The target was ribosomal RNA small subunit methyltransferase G. The site addressed by a 90-residue minibinder consisted mostly of loops, bordered by helix and strand residues, and mixed nonpolar side chains with many basic ones. All structures and binding effects described here were computed rather than measured.

Target sequence: MIKDAGNGASAGMDLPQTDVLEGNQVLAQVLGDALAPLKVFHEKLAREGVERGIIGPRDQGIIWERHILNSAAIVPFVKEALAEGIGPRIADVGSGGGFPGIVLAACMPSCDVTLIEPMERRVLWLGEVIDEMNLENVTVIRKRAEEVMPSSKKVDKSGRRKVRRVENHPRHQNSGMGGSNRRGSERGANESEIVGDSSQAPYDMVTCRAVAPMTKLTSWTLPLLHAGGRLIALKGRSAEAEIDKAAKEIKKNRGMNPRVCEAPVGPGLEETHVVLVDKV

Starting binder: MRRRRSDDDDDDDEFLEEIFELFAELLEELFRRGDREARRELAKLIDFIEYNPDLSIEQILKLVEQFMRYNGLDIDGLGDLFRRIRRKFR

Structure prediction before any mutation:
């Protein structure tokens, strides 16, 4: 809990609340080694989250359960995917305030997590969080999910059999340099396949906290996955009906085996729901 | 991928639907076998097909047949499914 004695003179008395789970052993039981960095995240959320529009005012006293532990509920499913041989490159789509992506990264330092977030204010927030938590396995990309999809796979309607790459898209933009320009001797070394292998699509897993219907969510997420990858999405209790409604869209995007799992959030806490979809 | 001739657009869509259903069955069978390496190689093949939309149906079928034969998947039910697809779309 952040506590701040700085509120001396006020006309609107709106003091931060202590989180109802602060000091509760459930935090260490669920989060383990991630608890230390997640306390930093919790403190920042409690201090700045409402003012910056990251969390709602009613969340102030329940940040641990509503946002952090709820986000951590996907961790067992990420571990299960790894145990099945799915790789550790994860994209968190529409990361917003960092849910579940920041929490996942703290809990899974062996995974590479890319946060995909189009809004500048949220990207700035995420950068501050990453820096303050000292996370080393996270990259933030300021883009919409559609912009991260491999553009070379898109087919122009007038030329259906052609792969449309942005033709002028300079892949060998000379990444910047201050000044030296030596091309002749390193022709093959300029391929950028190595750059961004942890931060570029396709990914092994995609995570999200779903604030959109599954029909939309599948079109934003499944195209980002390698074949054999998995979508792992936090959903509310309407998840079963949403999967049934989205069956056609899931299949169109080469999803298979859509299913809902109830996921523990912590001892004595209400479970959440996780939607899993495998990519063909 | 799809071809652009108007009569063939429906055939290309139907082919892709059926071949991706075969891919789903192959992924599940390799998962049941515990063959993580073959499953990963299949995933790479599927990605290759997706990233190369100019591959013809015949080229895709040849690649899939080679994968299935190398991994002992061309016998029994999955092999029969593949051969049905091949006959339908040759």
């Amino acid at each position: 809990m952040i506590k701040d004695a700085g509120n001396g003179a006020s006309a609107g008395m709106d003091l931060p609340q202590t989180d109802v789970l602060e000091g509760n052993q459930v935090l260490a039981q669920v989060l383990g080694d991630a608890l230390a960095p997640l306390k930093v995240f919790h403190e920042k959320l409690a201090r700045e989250g409402v003012e910056r529009g990251i969390i709602g005012p009613r969340d102030q006293g329940i940040i641990w359960e509503r946002h952090i532990l709820n986000s951590a509920a996907i961790v067992p499913f990420v571990k299960e995917a790894l145990a099945e041989g799915i790789g550790p490159r994860i994209a968190d789509v529409g990361s917003g305030g960092g849910f579940p992506g920041i929490v996942l990264a703290a809990c899974m330092p062996s995974c590479d997590v890319t946060l995909i977030e189009p809004m500048e204010r949220r990207v700035l927030w995420l950068g501050e969080v990453i820096d303050e938590m000292n996370l080393e396995n996270v990259t933030v990309i300021r883009k919409r999910a559609e912009e991260v999809m491999p553009s070379s796979k898109k087919v122009d309607k007038s030329g259906r059999r052609k792969v449309r790459r942005v033709e002028n898209h300079p892949r060998h933009q000379n990444s910047g340099m201050g000044g030296s320009n030596r091309r002749g001797s390193e022709r093959g070394a300029n391929e950028s396949e190595i750059v961004g292998d942890s931060s570029q699509a396709p990914y092994d897993m995609v995570t999200c906290r779903a604030v959109a219907p599954m029909t939309k969510l599948t079109s934003w997420t499944l195209p980002l996955l390698h074949a054999g990858g998995r979508l792992i999405a936090l959903k509310g209790r309407s998840a079963e009906a949403e999967i049934d409604k989205a069956a056609k869209e899931i299949k169109k995007n080469r999803g298979m085996n859509p299913r809902v799992c109830e996921a523990p959030v912590g001892p004595g806490l209400e479970e959440t729901h996780v939607v899993l979809v495998d990519k063909v | 991928m799809r071809r652009r001739r108007s009569d063939d657009d429906d055939d290309d869509d139907e082919f892709l639907e059926e071949i991706f259903e075969l891919f789903a069955e192959l992924l599940e069978e390799l998962f049941r076998r515990g063959d993580r390496e073959a499953r990963r190689e299949l995933a790479k093949l599927i990605d290759f097909i997706e990233y190369n939309p100019d591959l013809s149906i015949e080229q895709i079928l040849k690649l899939v047949e080679q994968f299935m034969r190398y991994n002992g998947l061309d016998i029994d039910g999955l092999g029969d499914l593949f051969r049905r697809i091949r006959r339908k779309f040759r």

In the starting model, F20 of binder helix 1 rested against target R254, E21 paired with target K251, A24 and L27 covered target V280, and E28 met target M256 and N257. From helix 2, A43, I46 and D47 gathered around target A227, while E50 and Y51 flanked target K153. This design was the initial lead, and each mutant was built from the current lead.

Against the current lead, R3->E/F20->M likely lost heavily on predicted binding. The complex could no longer be modelled reliably. R3 had made no stable contact, so suspicion fell on losing the aromatic ring beside target R254, although the two changes were not separated.

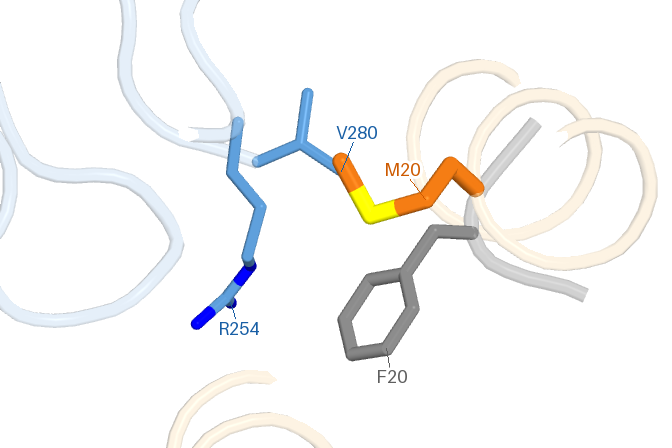
F20->M near target R254 and V280, with the old side chain gray, the new one orange and target residues blue. Each close-up shows one of several predicted models, with close polar atoms joined by dashes; only those that persist from model to model count as bonds in the text.

When F20->W/A24->L was made, predicted binding went down sharply. Again, no dependable binding geometry emerged. Both changes enlarged side chains that already lay against the target, at R254 and V280 respectively, so crowding was a plausible cause.

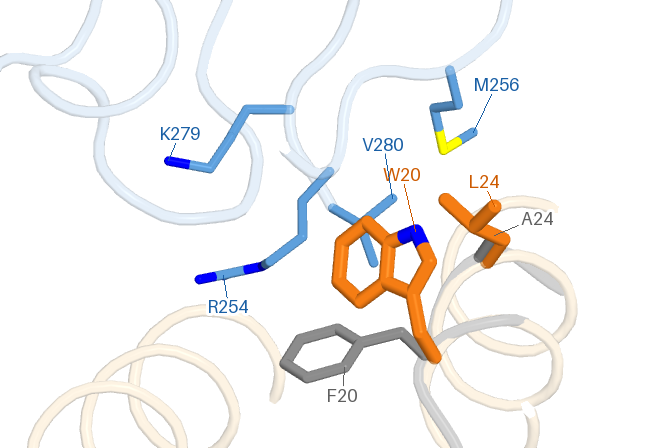
F20->W/A24->L laid onto the earlier design's pose, with target R254, M256, K279 and V280.

In the calculations, D9->G/Y51->L appeared to compromise binding. Y51 had lain against target P150, K153 and P202, whereas leucine only grazed target S152. The binder moved, and L27 replaced E28 against target M256. Position 9 had no stable contact in either form, which pointed to the loss of the ring, a flat surface well suited to prolines.

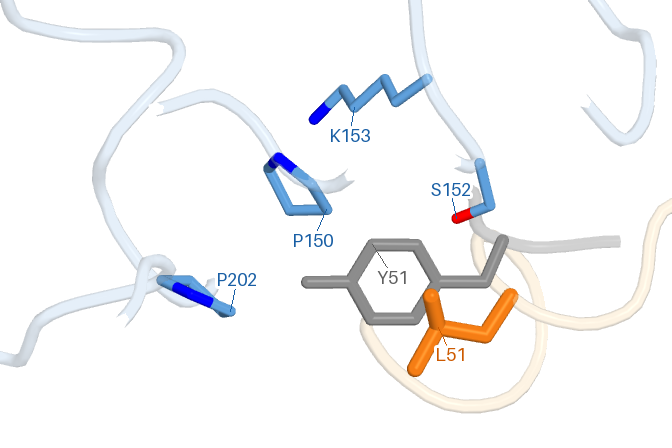
Y51->L with target P150, S152, K153 and P202.

The effect of E21->D/E50->D was to raise predicted affinity, and this mutant became the lead. Each change shortened an acidic side chain by one carbon. D21 kept the salt bridge to target K251, while D50 kept that to target R254 and exchanged target K153 for R161 as the binder repositioned. The shorter acids may have fitted this basic surface better, but neither could be credited alone.

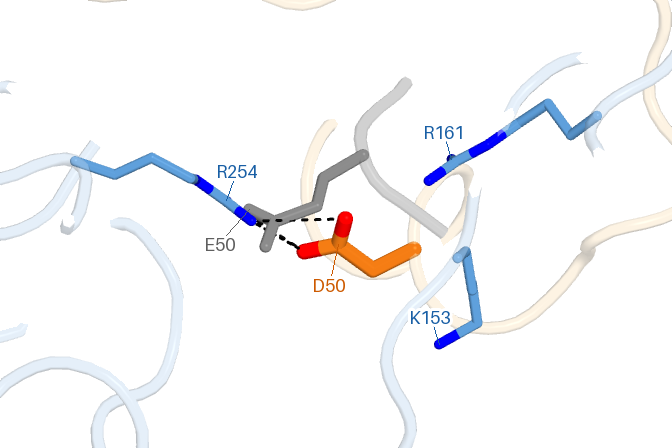
E50->D with target K153, R161 and R254.

Compared with the current lead, L55->E/I57->L was predicted to lose on binding. L55 had brushed target R160, but in the altered pose glutamate found no lasting partner despite its complementary charge. Position 57, in helix 3, had no stable contact before or after. These small differences did not clearly explain the loss.

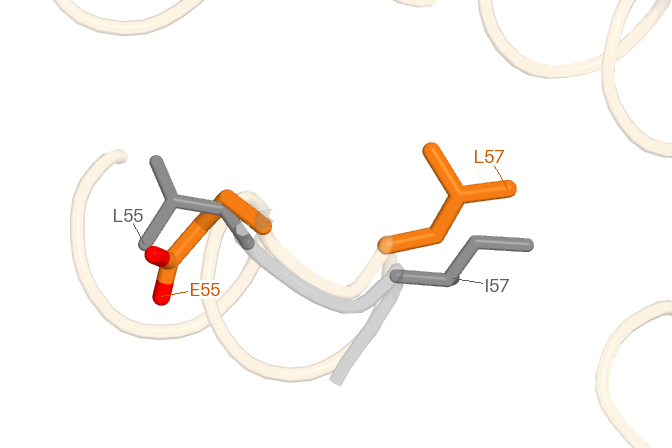
L55->E/I57->L, with the old binder laid onto the new pose and no target residue close enough to draw.

With F31->Q/D50->T, modelled binding went up, and both changes were carried forward. F31 had scarcely reached target E84, whereas glutamine hydrogen-bonded to it, an amide being a more natural partner for a carboxylate. T50 replaced the salt bridges to target R161 and R254 with a hydrogen bond to R254, suggesting that charge was dispensable there. As the binder resettled, D47 gained close contact with target H226 and A24 lost contact with target M256. The source of the gain was not isolated.

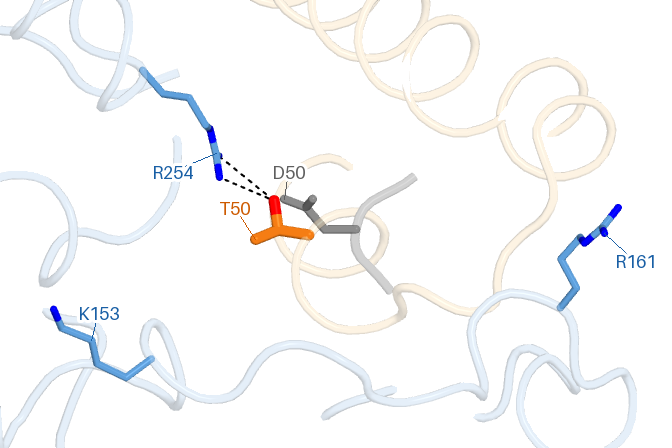
D50->T with target K153, R161 and R254.

According to the models, R39->S/Y51->W appeared to weaken binding. Serine lost the light contacts of R39 with target I86 and G228. In a displaced pose, tryptophan retained target P150 but not P202, both of which tyrosine had covered. Either loss could have contributed.

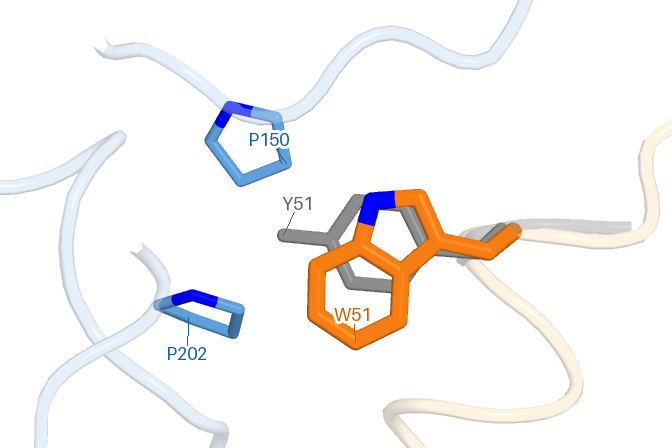
Y51->W with target P150 and P202, the old binder laid onto the new pose.

D9->G/L55->M left predicted affinity essentially unchanged and was not kept. The pose moved, but G9 made no stable contact and M55 only skimmed target R161. Tolerance of D9->G here strengthened the inference that Y51->L had caused the loss when those two were combined.

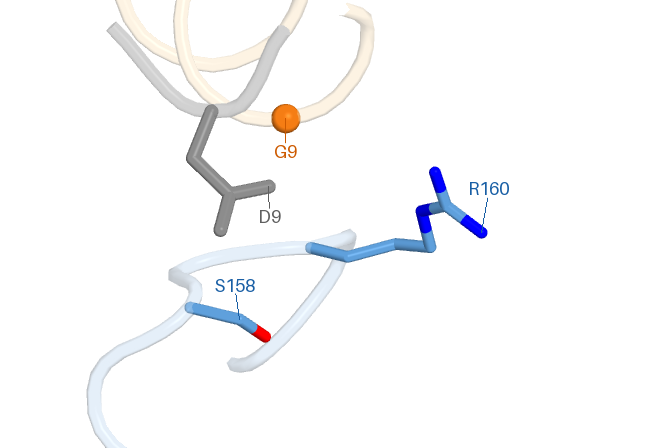
D9->G with target S158 and R160.

Set against the current lead, Q31->L/D54->E likely lost on computed binding. Leucine still lay against target E84 but could not supply the side-chain hydrogen bond. In the binder loop, D54 had rested on target R160, while E54 made only marginal contact with target R161. The result was consistent with a preference for a polar group at position 31, without proving it.

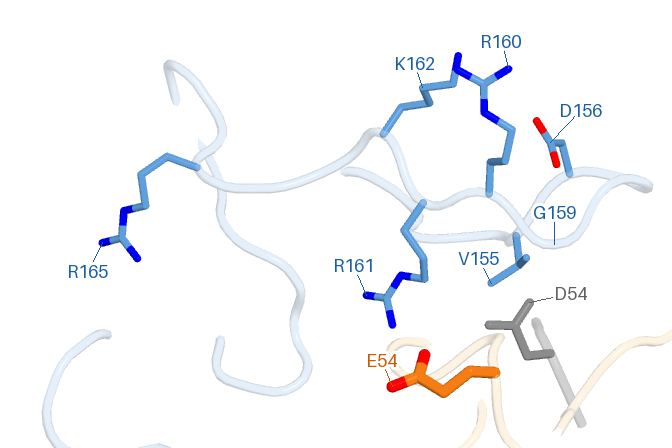
D54->E with nearby target residues, including D156, R160 and R161.

When R36->I/L63->E was introduced, expected binding rose, and the mutant became the lead. Isoleucine lay against target E84 as arginine had, and position 63 had no stable contact in either form. The binder adjusted its position, and R40 gained a hydrogen bond to the backbone of target G85. The benefit may thus have been indirect, and could have come from either change.

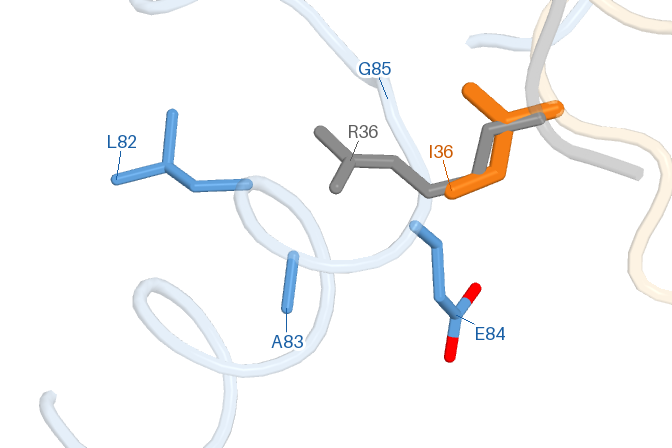
R36->I with target L82, A83, E84 and G85.

In the predictions, S6->G/D8->S appeared neutral, and the lead was retained. Although the pose differed, neither of these N-terminal positions engaged the target consistently before or after.

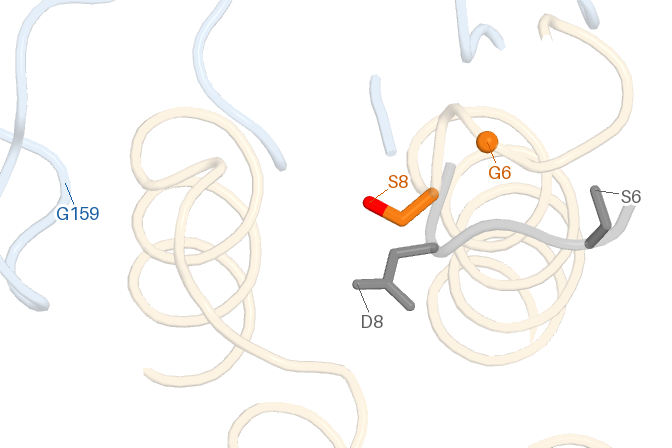
S6->G/D8->S with target G159.

D9->Y/D12->W kept modelled affinity about the same and was not adopted. Like the aspartates they replaced, the aromatic residues found no stable partner. A shift of the binder returned A24 to target M256 without evident benefit.

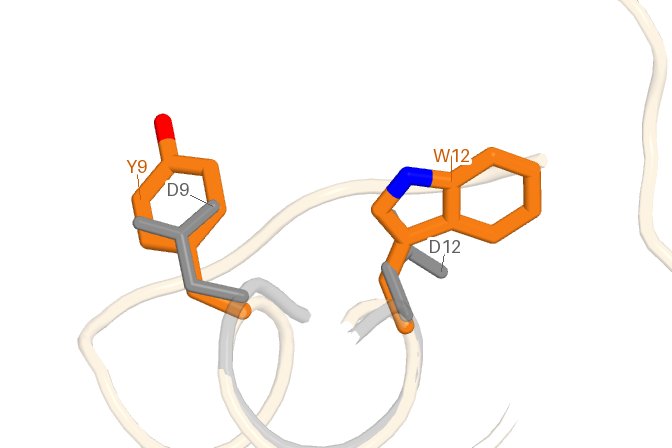
D9->Y/D12->W, with the old binder laid onto the new pose and no target residue near enough to show.

Relative to the current lead, F23->L/A24->L was predicted to lose by a wide margin, and the binder could not be placed with confidence. A24 had sat against target V280, which F23 touched only lightly. Both mutants containing A24->L had now fared very poorly, suggesting little room at that position, although the change was never tested alone.

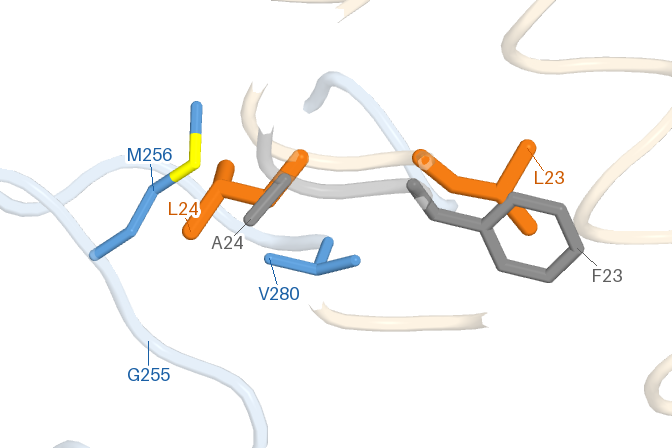
F23->L/A24->L laid onto the earlier design's pose, with target G255, M256 and V280.

With D9->P/F20->Y, predicted binding stayed about level, and the lead stood. Position 9 still lacked a stable contact. Despite some movement of the binder, tyrosine lay against target R254 and V280 just as phenylalanine had, consistent with a site that accepted a ring of this size.

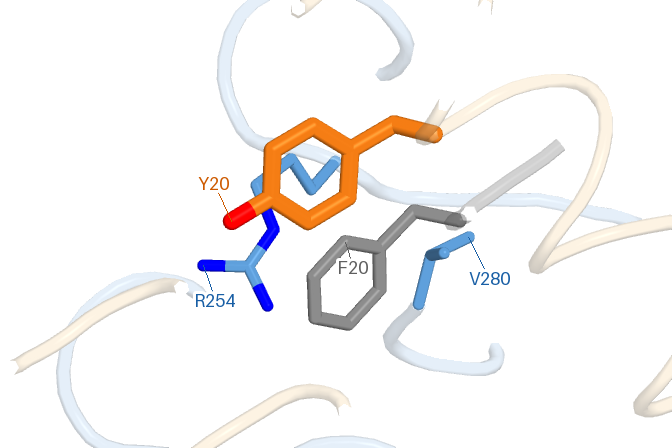
F20->Y with target R254 and V280.

As computed, D12->V/D35->N appeared neutral and was not carried forward. The pose changed, but neither position held a lasting contact in either form, which probably explained why removing these negative charges mattered little.

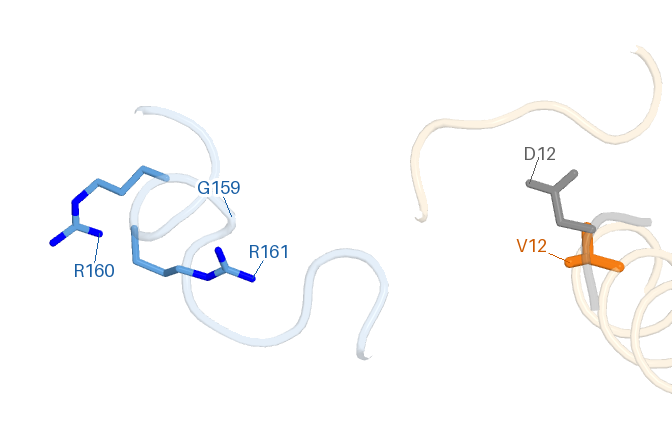
D12->V with target G159, R160 and R161.

The best design overall was the lead established by R36->I/L63->E. It carried E21->D/F31->Q/R36->I/E50->T/L63->E, had a confidently modelled interface, and was predicted to bind far better than the starting binder.

Final binder: MRRRRSDDDDDDDEFLEEIFDLFAELLEELQRRGDIEARRELAKLIDFITYNPDLSIEQILKEVEQFMRYNGLDIDGLGDLFRRIRRKFR

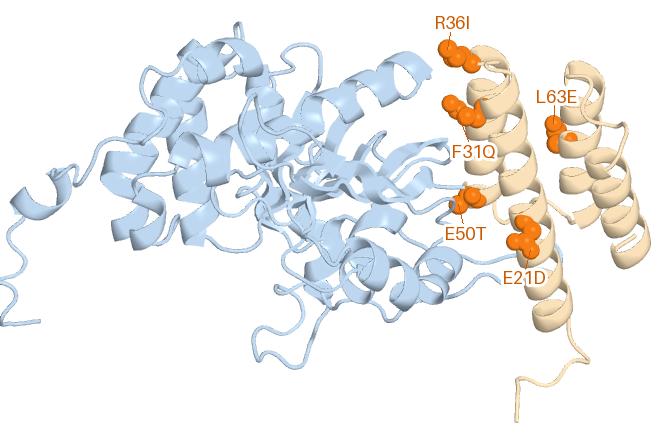
The final complex, with the target pale blue, the binder pale orange and side chains that differ from the start as orange spheres.

Taken together, the predictions favored two binder helices enclosing a nonpolar patch, with A24, L27, E28, A43 and I46 covering target A227, M256 and V280. Of these binder positions only 24 was varied, and it appeared to need a small side chain. The models also favored phenylalanine or tyrosine at position 20, against target R254 and V280, and tyrosine at 51, across target P150 and P202.

Around that patch, the favored design placed a short acid at 21 for target K251, a hydrogen-bonding amide at 31 for target E84, and a small polar residue at 50 for target R254. I36 lay against target E84, D47 hydrogen-bonded to target H226 and the A227 backbone, and R39 and R40 reached the backbone of target G228 and G85, respectively. Like charges remained close between binder R39 and target R230, and between binder D54 and target D156, though mutants altering either binder residue fared worse.

The predictions argued against leucine at 24, methionine or tryptophan at 20, leucine or tryptophan at 51, and a nonpolar residue at 31, and showed no gain from changes at 6, 8, 9 or 12. Because every mutant combined two changes, these preferences for individual positions remained inferences.